A binder for this tetratricopeptide repeat protein has to cover a mostly helical surface where leucines and alanines lie among glutamates and arginines. The chemical problem is to bury the greasy patches without stranding the charges beside them.

Target sequence: MDHFADRLRAAPQSRLQRGAATEALRLARELARQAQLLEDPSGEPREMPDAGMFAAADQITVAVHDLALVLTDEGQVDEAVQLVEEAQKRAGV

Starting antibody Fv: VH: EVQLVESGGGLIQPGGSLRLSCAASGFTFSNYAMSWVRQAPGKGLEWVSVINKGGKTAYADSVKGRFTISRDNSKNTLYLQMSSLRAEDTAVYYCARIDLLYFGYWGQGTMVTVSS VL: DIQMTQSPFTLSASVGDRVTITCRASQSIGYSLNWYQQKPGKAPKLLIYAFFLLHSGVPSRFSGSESGTDFTLTISSLQPEDFATYYCQQVHSFPWTFGQGTKVEIK

Structure prediction before any mutation:
Amino acid sequence: MDHFADRLRAAPQSRLQRGAATEALRLARELARQAQLLEDPSGEPREMPDAGMFAAADQITVAVHDLALVLTDEGQVDEAVQLVEEAQKRAGV
Amino acid sequence: EVQLVESGGGLIQPGGSLRLSCAASGFTFSNYAMSWVRQAPGKGLEWVSVINKGGKTAYADSVKGRFTISRDNSKNTLYLQMSSLRAEDTAVYYCARIDLLYFGYWGQGTMVTVSS
Amino acid sequence: DIQMTQSPFTLSASVGDRVTITCRASQSIGYSLNWYQQKPGKAPKLLIYAFFLLHSGVPSRFSGSESGTDFTLTISSLQPEDFATYYCQQVHSFPWTFGQGTKVEIK
Repeated sequence: MDHFADRLRAAPQSRLQRGAATEALRLARELARQAQLLEDPSGEPREMPDAGMFAAADQITVAVHDLALVLTDEGQVDEAVQLVEEAQKRAGV
Repeated sequence: EVQLVESGGGLIQPGGSLRLSCAASGFTFSNYAMSWVRQAPGKGLEWVSVINKGGKTAYADSVKGRFTISRDNSKNTLYLQMSSLRAEDTAVYYCARIDLLYFGYWGQGTMVTVSS
Repeated sequence: DIQMTQSPFTLSASVGDRVTITCRASQSIGYSLNWYQQKPGKAPKLLIYAFFLLHSGVPSRFSGSESGTDFTLTISSLQPEDFATYYCQQVHSFPWTFGQGTKVEIK
């Protein structure tokens, strides 16, 4: 799961500005939202704040760790890994 | 293999009560959030309720206060207690397992008809 | 509540046609869009999750894409077994909502 975040940190800044950071932030926000909904379906998820280009990789790492703490089944972990990997392909990193 | 089998549907008069059951097998039931989804004859799908693995719940506004979702992890069974039933509650009721972002496994459905 | 508006309601097509179905969300839903196929008398079957990822066992002629709040399911070459009703679903926020469905009829 950390592979996507590590690749974003290594990517040139100009690539991050061209789209990879935007997709990474969208993914991180949605993963964090799903973790909150799975923990408390009656609550309203809090939005992650915007933190800039370098923070996108860190926000993905935090969102992945938060989701991994909630997931208790290997099949759910496999699906989360697949989502991260396919989002990485879509973003070009 | 994952299986979800709903039961308990039938014909009931308006104002009546009915409890649906969904027997789960082929996975560790206690690890998954579960949902009820319904479909009125000839109509689309409507989400009804969810229960997470810790027992916390959410409901569609159309059923809030009348329906109660619950689970018994020792029996691998999901329940929907329906009360104050109305004609518009007539539908096939599906039990579904919630994976990360989707309903990957559905039961066959059980028909509830609310009619005089 | 997030409304999911599908178009068209009914679509007639021939075997081999490229078919597109559109689903519009009333607000941003990120990755949280699924597509289901339902044949008469059967439970829905998941086709696509996270708007673009094919569920296991789904033929590659199915694909999904997005542009902002518009989501598209594409069948690249319609087969006889693709006669069905298709639903989009958002799982971004409660209540989780479905589109009204698109019935695909084989011409």

All structures and outcomes here are computed, not measured, and each reported effect reflects how a model rates the predicted interface. Numbering runs sequentially along each chain. Binder residues are marked VH or VL, and unmarked residues belong to the target. Each mutant is built on and compared with the baseline, the best design so far.

Is there any binding benefit from VH Leu100→Gln / VL Leu53→Glu?

Prediction: No benefit, no harm. In CDR-H3, VH Gln100 keeps the leucine's contact with Ala80 but loses Leu67. In CDR-L2, VL Leu53 rests against Leu83 and Glu86, whereas the glutamate only grazes Leu83. The model tolerates this thinner packing, and the starting design remains the baseline.

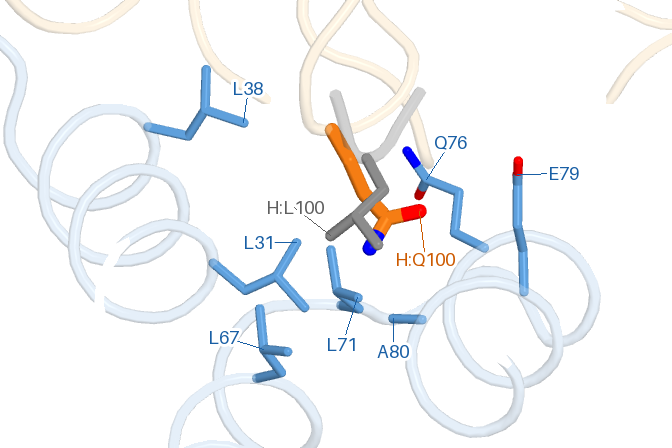
VH Leu100→Gln near Leu67 and Ala80, with the old side chain gray, the new one orange and target residues blue. Only one of the repeated predictions is pictured each time, with dashes for its possible hydrogen bonds; a bond that most other predictions lack is treated as absent in the text.

Hypothetically, would VH Asp99→Pro / VH Tyr102→Phe make binding worse or better?

Prediction: Neither. VH position 99 only brushes Glu79 with either side chain. VH Phe102 still lies against Glu79 but lacks the hydroxyl that hydrogen-bonds to it, suggesting that this bond is dispensable.

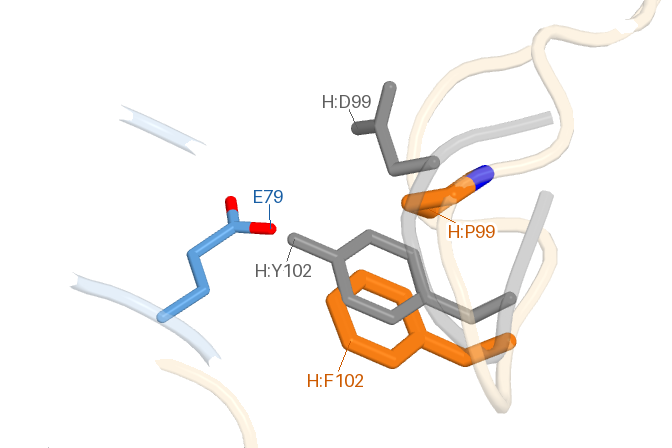
VH Asp99→Pro / VH Tyr102→Phe beside Glu79.

Can you tell whether VH Leu101→Gln / VL Phe51→Trp improves or worsens binding?

Prediction: It worsens it. In the baseline, VH Leu101 touches Gln34 and VL Phe51 leans on Arg90. The model cannot place the mutant reliably, so there are no new contacts to read, and neither mutation can be singled out.

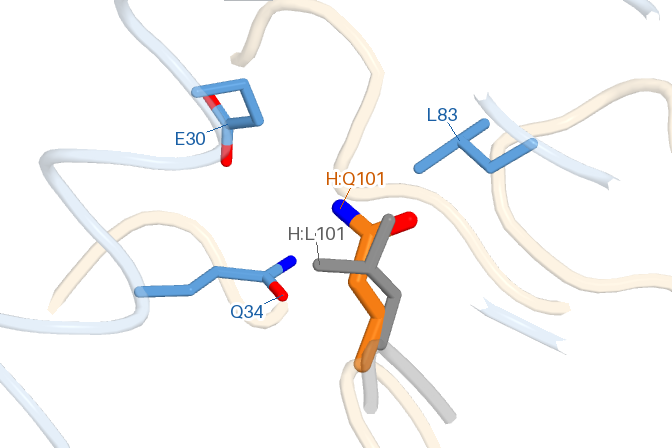
VH Leu101→Gln with Glu30, Gln34 and Leu83.

Does binding gain anything from VH Tyr102→Ala / VL Ser32→Ile?

Prediction: No gain, no loss. VH Ala102 gives up both the hydrogen bond and the packing with Glu79. In CDR-L1, VL Ile32 rests against Glu30 where the serine hydrogen-bonds to it. Unless the mutations offset each other, neither polar contact is essential.

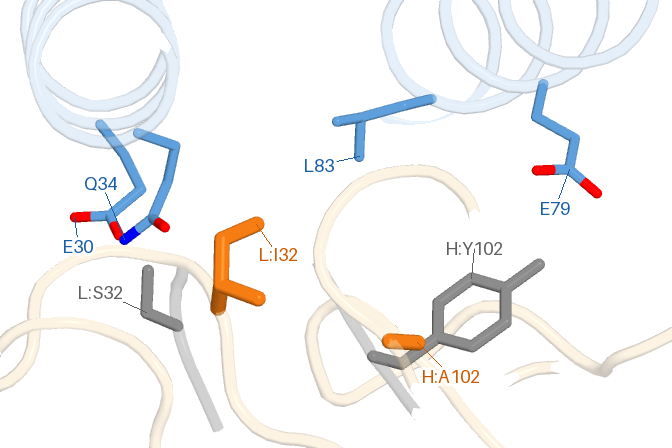
VH Tyr102→Ala / VL Ser32→Ile with Glu30 and Glu79.

Would VH Phe103→Leu / VL Leu53→Ser make this a worse binder or a better one?

Prediction: Better. VL Ser53 trades packing on Leu83 and Glu86 for a hydrogen bond to Glu86, a natural pairing of hydroxyl and carboxylate. VL Tyr49 and VL Phe52 now cover Leu83, and VH Asp99 bonds to Gln76. VH position 103 makes no lasting target contact before or after, though it could act indirectly. Both mutations enter the baseline.

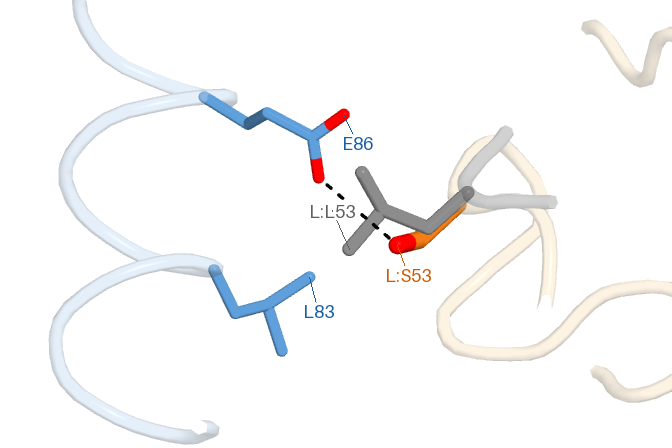
VL Leu53→Ser beside Leu83 and Glu86.

Does VH Tyr32→Asn / VL Gly30→Arg / VL Phe52→Val / VL Ser93→Gly improve or worsen binding?

Prediction: Neither; it looks neutral. VL Arg30 reaches far beyond the glycine, forming salt bridges with Glu30 and Glu47, but also approaches the like charges of Arg29 and Arg33. Meanwhile VH Asn32 loses the tyrosine's bond to Asp73, VL Val52 gives up broad helix packing, and VL Gly93 loses a bond to Arg33. Gains and losses may cancel, and the baseline stays.

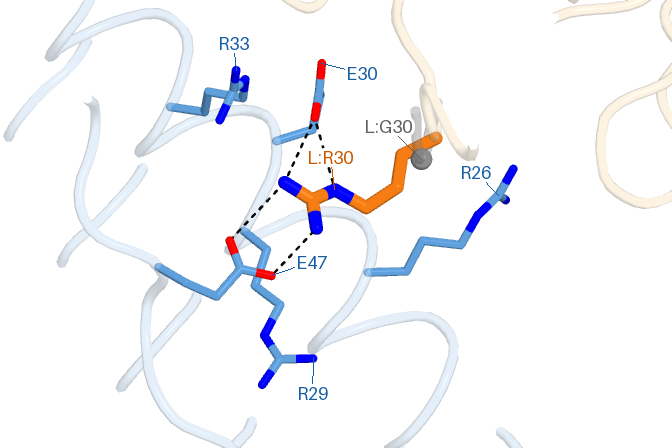
VL Gly30→Arg among Arg26, Arg29, Glu30, Arg33 and Glu47.

Any binding benefit from VL Phe51→Val / VL Phe52→Ser?

Prediction: None. It's a liability. VL Phe51 covers Arg90, and VL Phe52 spreads over Leu83, Glu86, Ala87 and Arg90. The valine has no stable contact, and the serine only skims Arg90. Flat rings suit both nonpolar side chains and the face of an arginine, so losing this cover probably explains the decline.

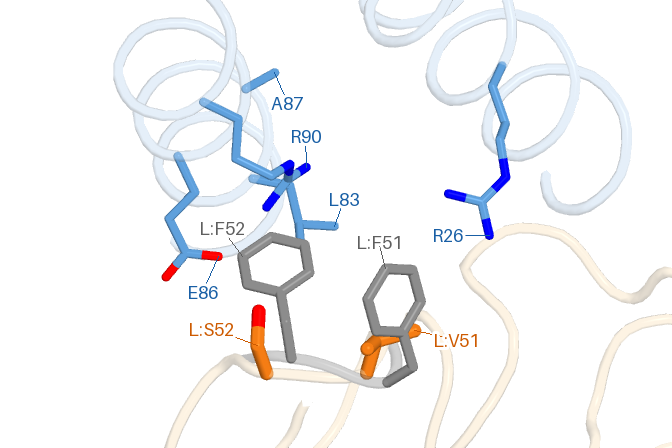
VL Phe51→Val / VL Phe52→Ser with Leu83, Glu86, Ala87 and Arg90.

Suppose we make VL Ile29→Asp / VL His92→Glu. Is binding worse or better?

Prediction: Much worse. In CDR-L3, VL His92 hydrogen-bonds to both Glu30 and Arg33. The glutamate still touches Arg33 but keeps none of those bonds, and VL Asp29 loses the isoleucine's light touch on Glu30. Two new acids near Glu30 may be repelled, and replacing the isoleucine may also unsettle CDR-L1.

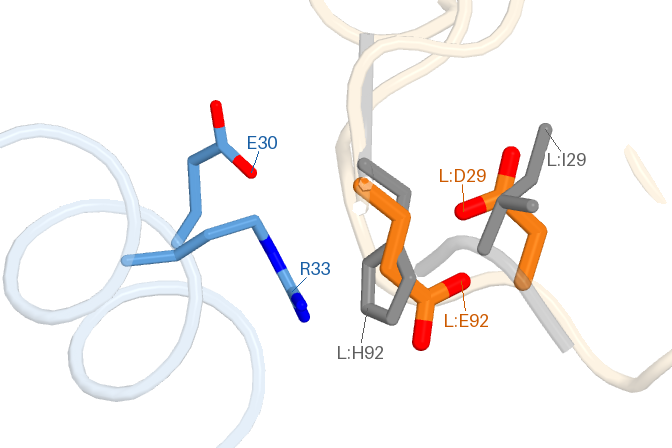
VL Ile29→Asp / VL His92→Glu near Glu30 and Arg33.

Can you tell whether VL Phe52→Ser / VL His92→Tyr helps or hurts binding?

Prediction: It hurts. VL Tyr92 retains the packing and backbone bond with Arg33 but loses the histidine's side-chain bonds to Glu30 and Arg33. VL Ser52 finds Arg26 in place of the ring's broad patch. The binder shifts on the target, and VH Tyr32 lets go of Asp73, so local changes seem to reach across the interface.

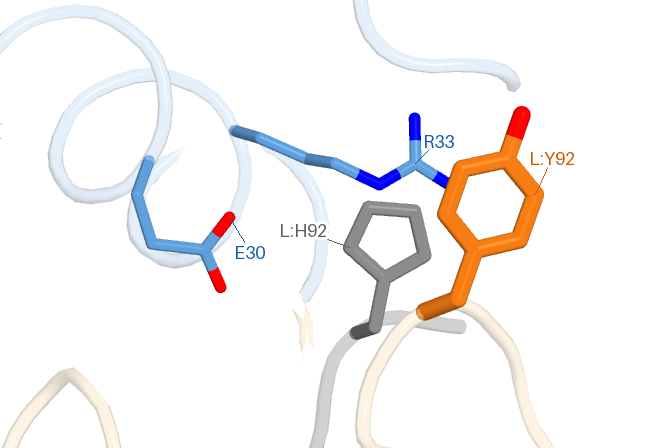
VL His92→Tyr beside Glu30 and Arg33.

Is there a binding benefit from VH Tyr102→His / VL Phe94→Tyr?

Prediction: No benefit, but no harm either. VH His102 reproduces the tyrosine's hydrogen bond and packing with Glu79. VL Tyr94 sits on Leu37 and Pro41 just as phenylalanine does, with no bond from its added hydroxyl. Both swaps conserve the local chemistry.

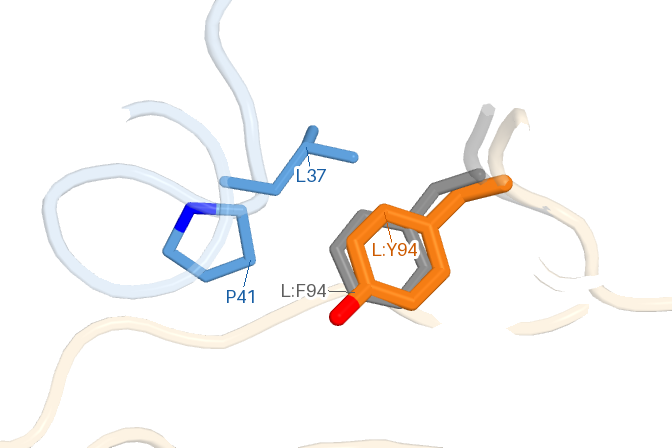
VL Phe94→Tyr against Leu37 and Pro41.

Hypothetically, would VL Ser32→Leu / VL Tyr49→Asp weaken or strengthen binding?

Prediction: Weaken it greatly. VL Tyr49, a framework residue, bonds to Glu79 and packs against it and Leu83. Aspartate hardly reaches Leu83 and brings negative charge toward an acidic patch. VL Leu32 touches Glu30 without the serine's hydrogen bond. Since isoleucine is tolerated there, suspicion falls mainly on VL Asp49, though the mutations are not separated.

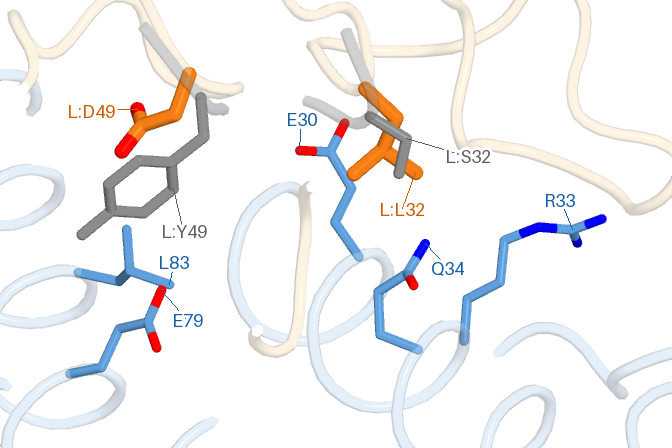
VL Ser32→Leu / VL Tyr49→Asp with Glu30, Glu79 and Leu83.

Does VH Thr57→Pro / VH Asp99→Phe / VH Leu100→Tyr / VL Phe51→Leu improve or worsen binding?

Prediction: It worsens it. VH Phe99 replaces a hydrogen bond to Gln76 with packing on Gln76 and Glu79. VH Tyr100 reaches Leu31 and Leu83 but loses Glu79, Ala80 and a backbone bond to Gln34. VL Leu51 leaves Arg90, while VH position 57 stays peripheral. Extra bulk in CDR-H3 may fit poorly, or the missing VL ring may be the cost.

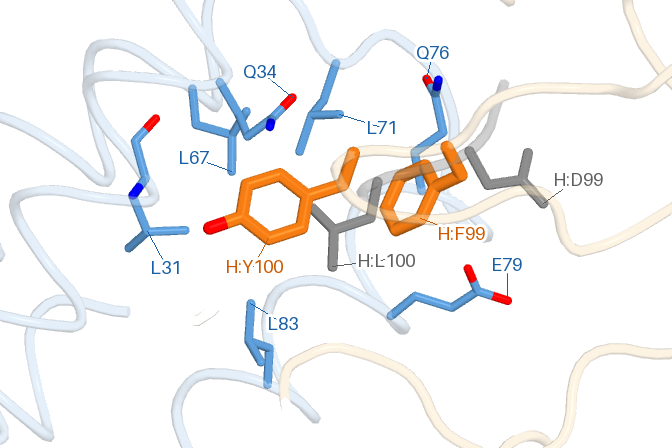
VH Asp99→Phe / VH Leu100→Tyr among Leu31, Gln34, Gln76, Glu79 and Leu83.

Any binding benefit from VL Ser32→Tyr / VL Phe51→Asp / VL Ser93→Phe / VL Trp96→His?

Prediction: None. It's a major liability. In the baseline these positions meet Glu30, Arg90, Arg33 and, faintly, Gln34, respectively. The mutant has no dependable modelled arrangement, so contacts cannot tell us why. Crowding is plausible where two small hydrogen-bonding serines become rings.

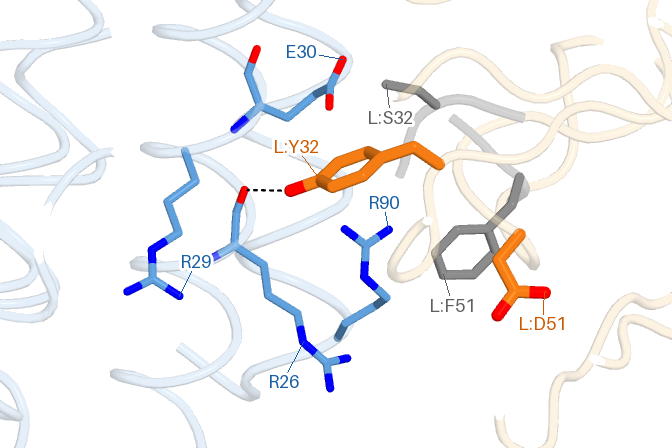
VL Ser32→Tyr / VL Phe51→Asp with Arg26, Glu30 and Arg90.

Would VH Tyr32→Phe / VL Phe52→Ser / VL Ser53→Thr / VL His92→Tyr make binding worse or better?

Prediction: Worse. VH Phe32 keeps its packing but cannot bond to Asp73, and VL Thr53 touches Gln82 and Glu86 without the serine's bond. VL Ser52 offers a bond to Arg90 in place of broad packing, and VL Tyr92 again misses Glu30. Those two mutations also fare poorly as a pair, making them the likeliest cause.

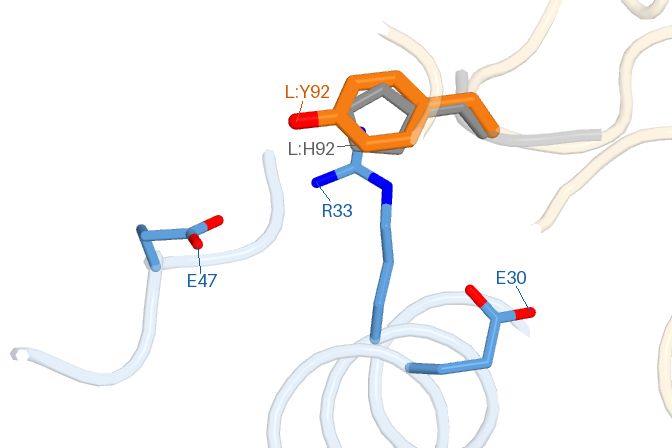
VL His92→Tyr with Glu30, Arg33 and Glu47.

Can you tell whether VH Ala33→Asn / VH Asn52→Ser / VH Leu101→Gln / VL Gly30→Asn improves or worsens binding?

Prediction: It improves it. VL Asn30 hydrogen-bonds to Arg26 and rests on Glu30, both of which glycine scarcely reaches; a neutral amide suits such mixed charges. In CDR-H2, VH Ser52 exchanges bonds to the Leu38 and Glu39 backbone for packing on Glu39, and VH Lys53 gains a salt bridge to Glu39. VH Asn33 only grazes Leu38, as alanine does, and VH Gln101 packs less than leucine.

Credit cannot be divided, but the glutamine's presence here hints that VL Trp51 is the trouble in their earlier pairing. All four mutations join the baseline.

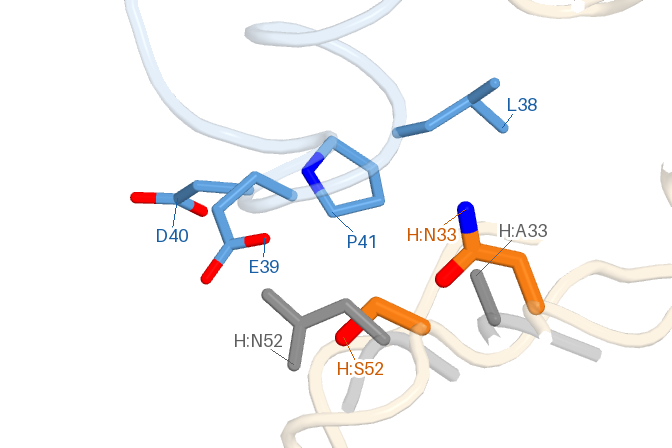
VH Ala33→Asn / VH Asn52→Ser beside Leu38, Glu39, Asp40 and Pro41.

Does binding benefit from VH Tyr32→Asp / VH Ala58→Ser?

Prediction: Yes, it benefits. In CDR-H1, VH Asp32 loses the tyrosine's hydrogen bond to Asp73 and puts a like charge near it. VH Ser58 sits on Pro41 as alanine does, and VH Lys53 loses its salt bridge. The contacts do not explain this gain. Both mutations are carried into the baseline.

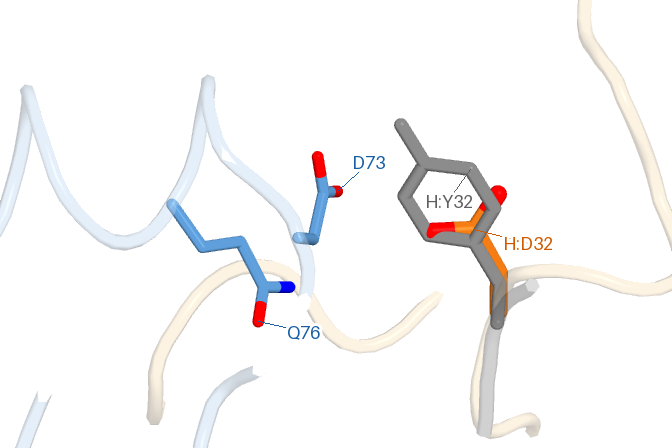
VH Tyr32→Asp near Asp73 and Gln76.

Hypothetically, would VH Asp99→Asn / VH Gln101→Leu make binding worse or better?

Prediction: Worse. VH position 99 just brushes Gln76 either way. The restored VH Leu101 adds Leu31 to the glutamine's contact with Gln34, while VH Ser52 loses Glu39 and VH Leu100 loses Glu79. The added nonpolar contact may come at its neighbours' expense, but the lost charge could matter too. The baseline stays.

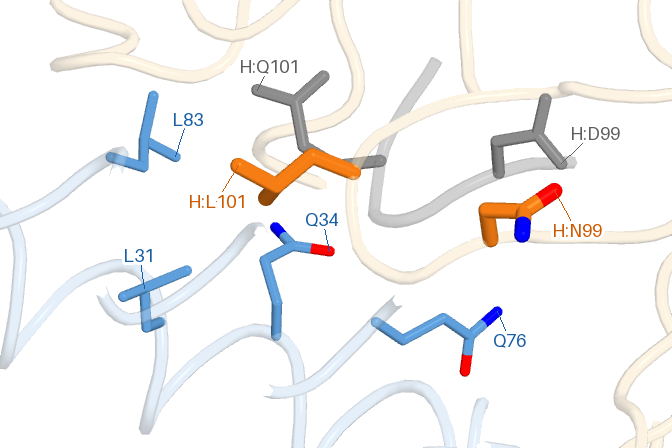
VH Asp99→Asn / VH Gln101→Leu with Leu31, Gln34 and Gln76.

The best design overall carries VH Tyr32→Asp / Ala33→Asn / Asn52→Ser / Ala58→Ser / Leu101→Gln / Phe103→Leu and VL Gly30→Asn / Leu53→Ser. It is predicted to bind far better than the starting design, with moderate confidence in the modelled interface.

Final sequence: VH: EVQLVESGGGLIQPGGSLRLSCAASGFTFSNDNMSWVRQAPGKGLEWVSVISKGGKTSYADSVKGRFTISRDNSKNTLYLQMSSLRAEDTAVYYCARIDLQYLGYWGQGTMVTVSS VL: DIQMTQSPFTLSASVGDRVTITCRASQSINYSLNWYQQKPGKAPKLLIYAFFSLHSGVPSRFSGSESGTDFTLTISSLQPEDFATYYCQQVHSFPWTFGQGTKVEIK

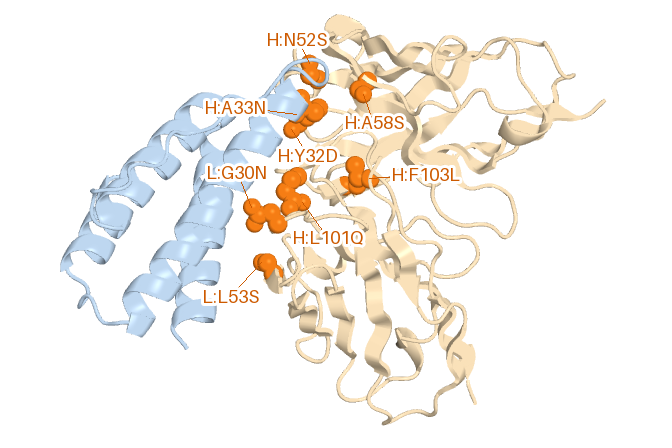
The final complex, with the target pale blue, the binder pale orange and side chains that differ from the start as orange spheres.

What does this target want? Although no mutation is tested alone, the predictions favor aromatic cover over Leu83, Ala87 and Arg90 from VL Tyr49, VL Phe51 and VL Phe52. Around it they favor compact hydrogen-bonding side chains: VL His92 at Glu30 and Arg33, VL Asn30 at Arg26, and VL Ser53 at Glu86. In the best model, VH Leu100 fills the patch of Leu31, Leu71 and Ala80, VH Gln101 meets Gln34, and the VL Phe94 ring covers Leu37 and Pro41. VH position 102 is permissive.

The predictions argue against replacing VL Phe51, shrinking VL Phe52 to serine, or combining bulky rings at VH positions 99 and 100. They also disfavor mutants with new acids at VL positions 29, 49 and 92, near Glu30 and Glu79. That caution is local, since the best design holds VH Asp32 beside Asp73.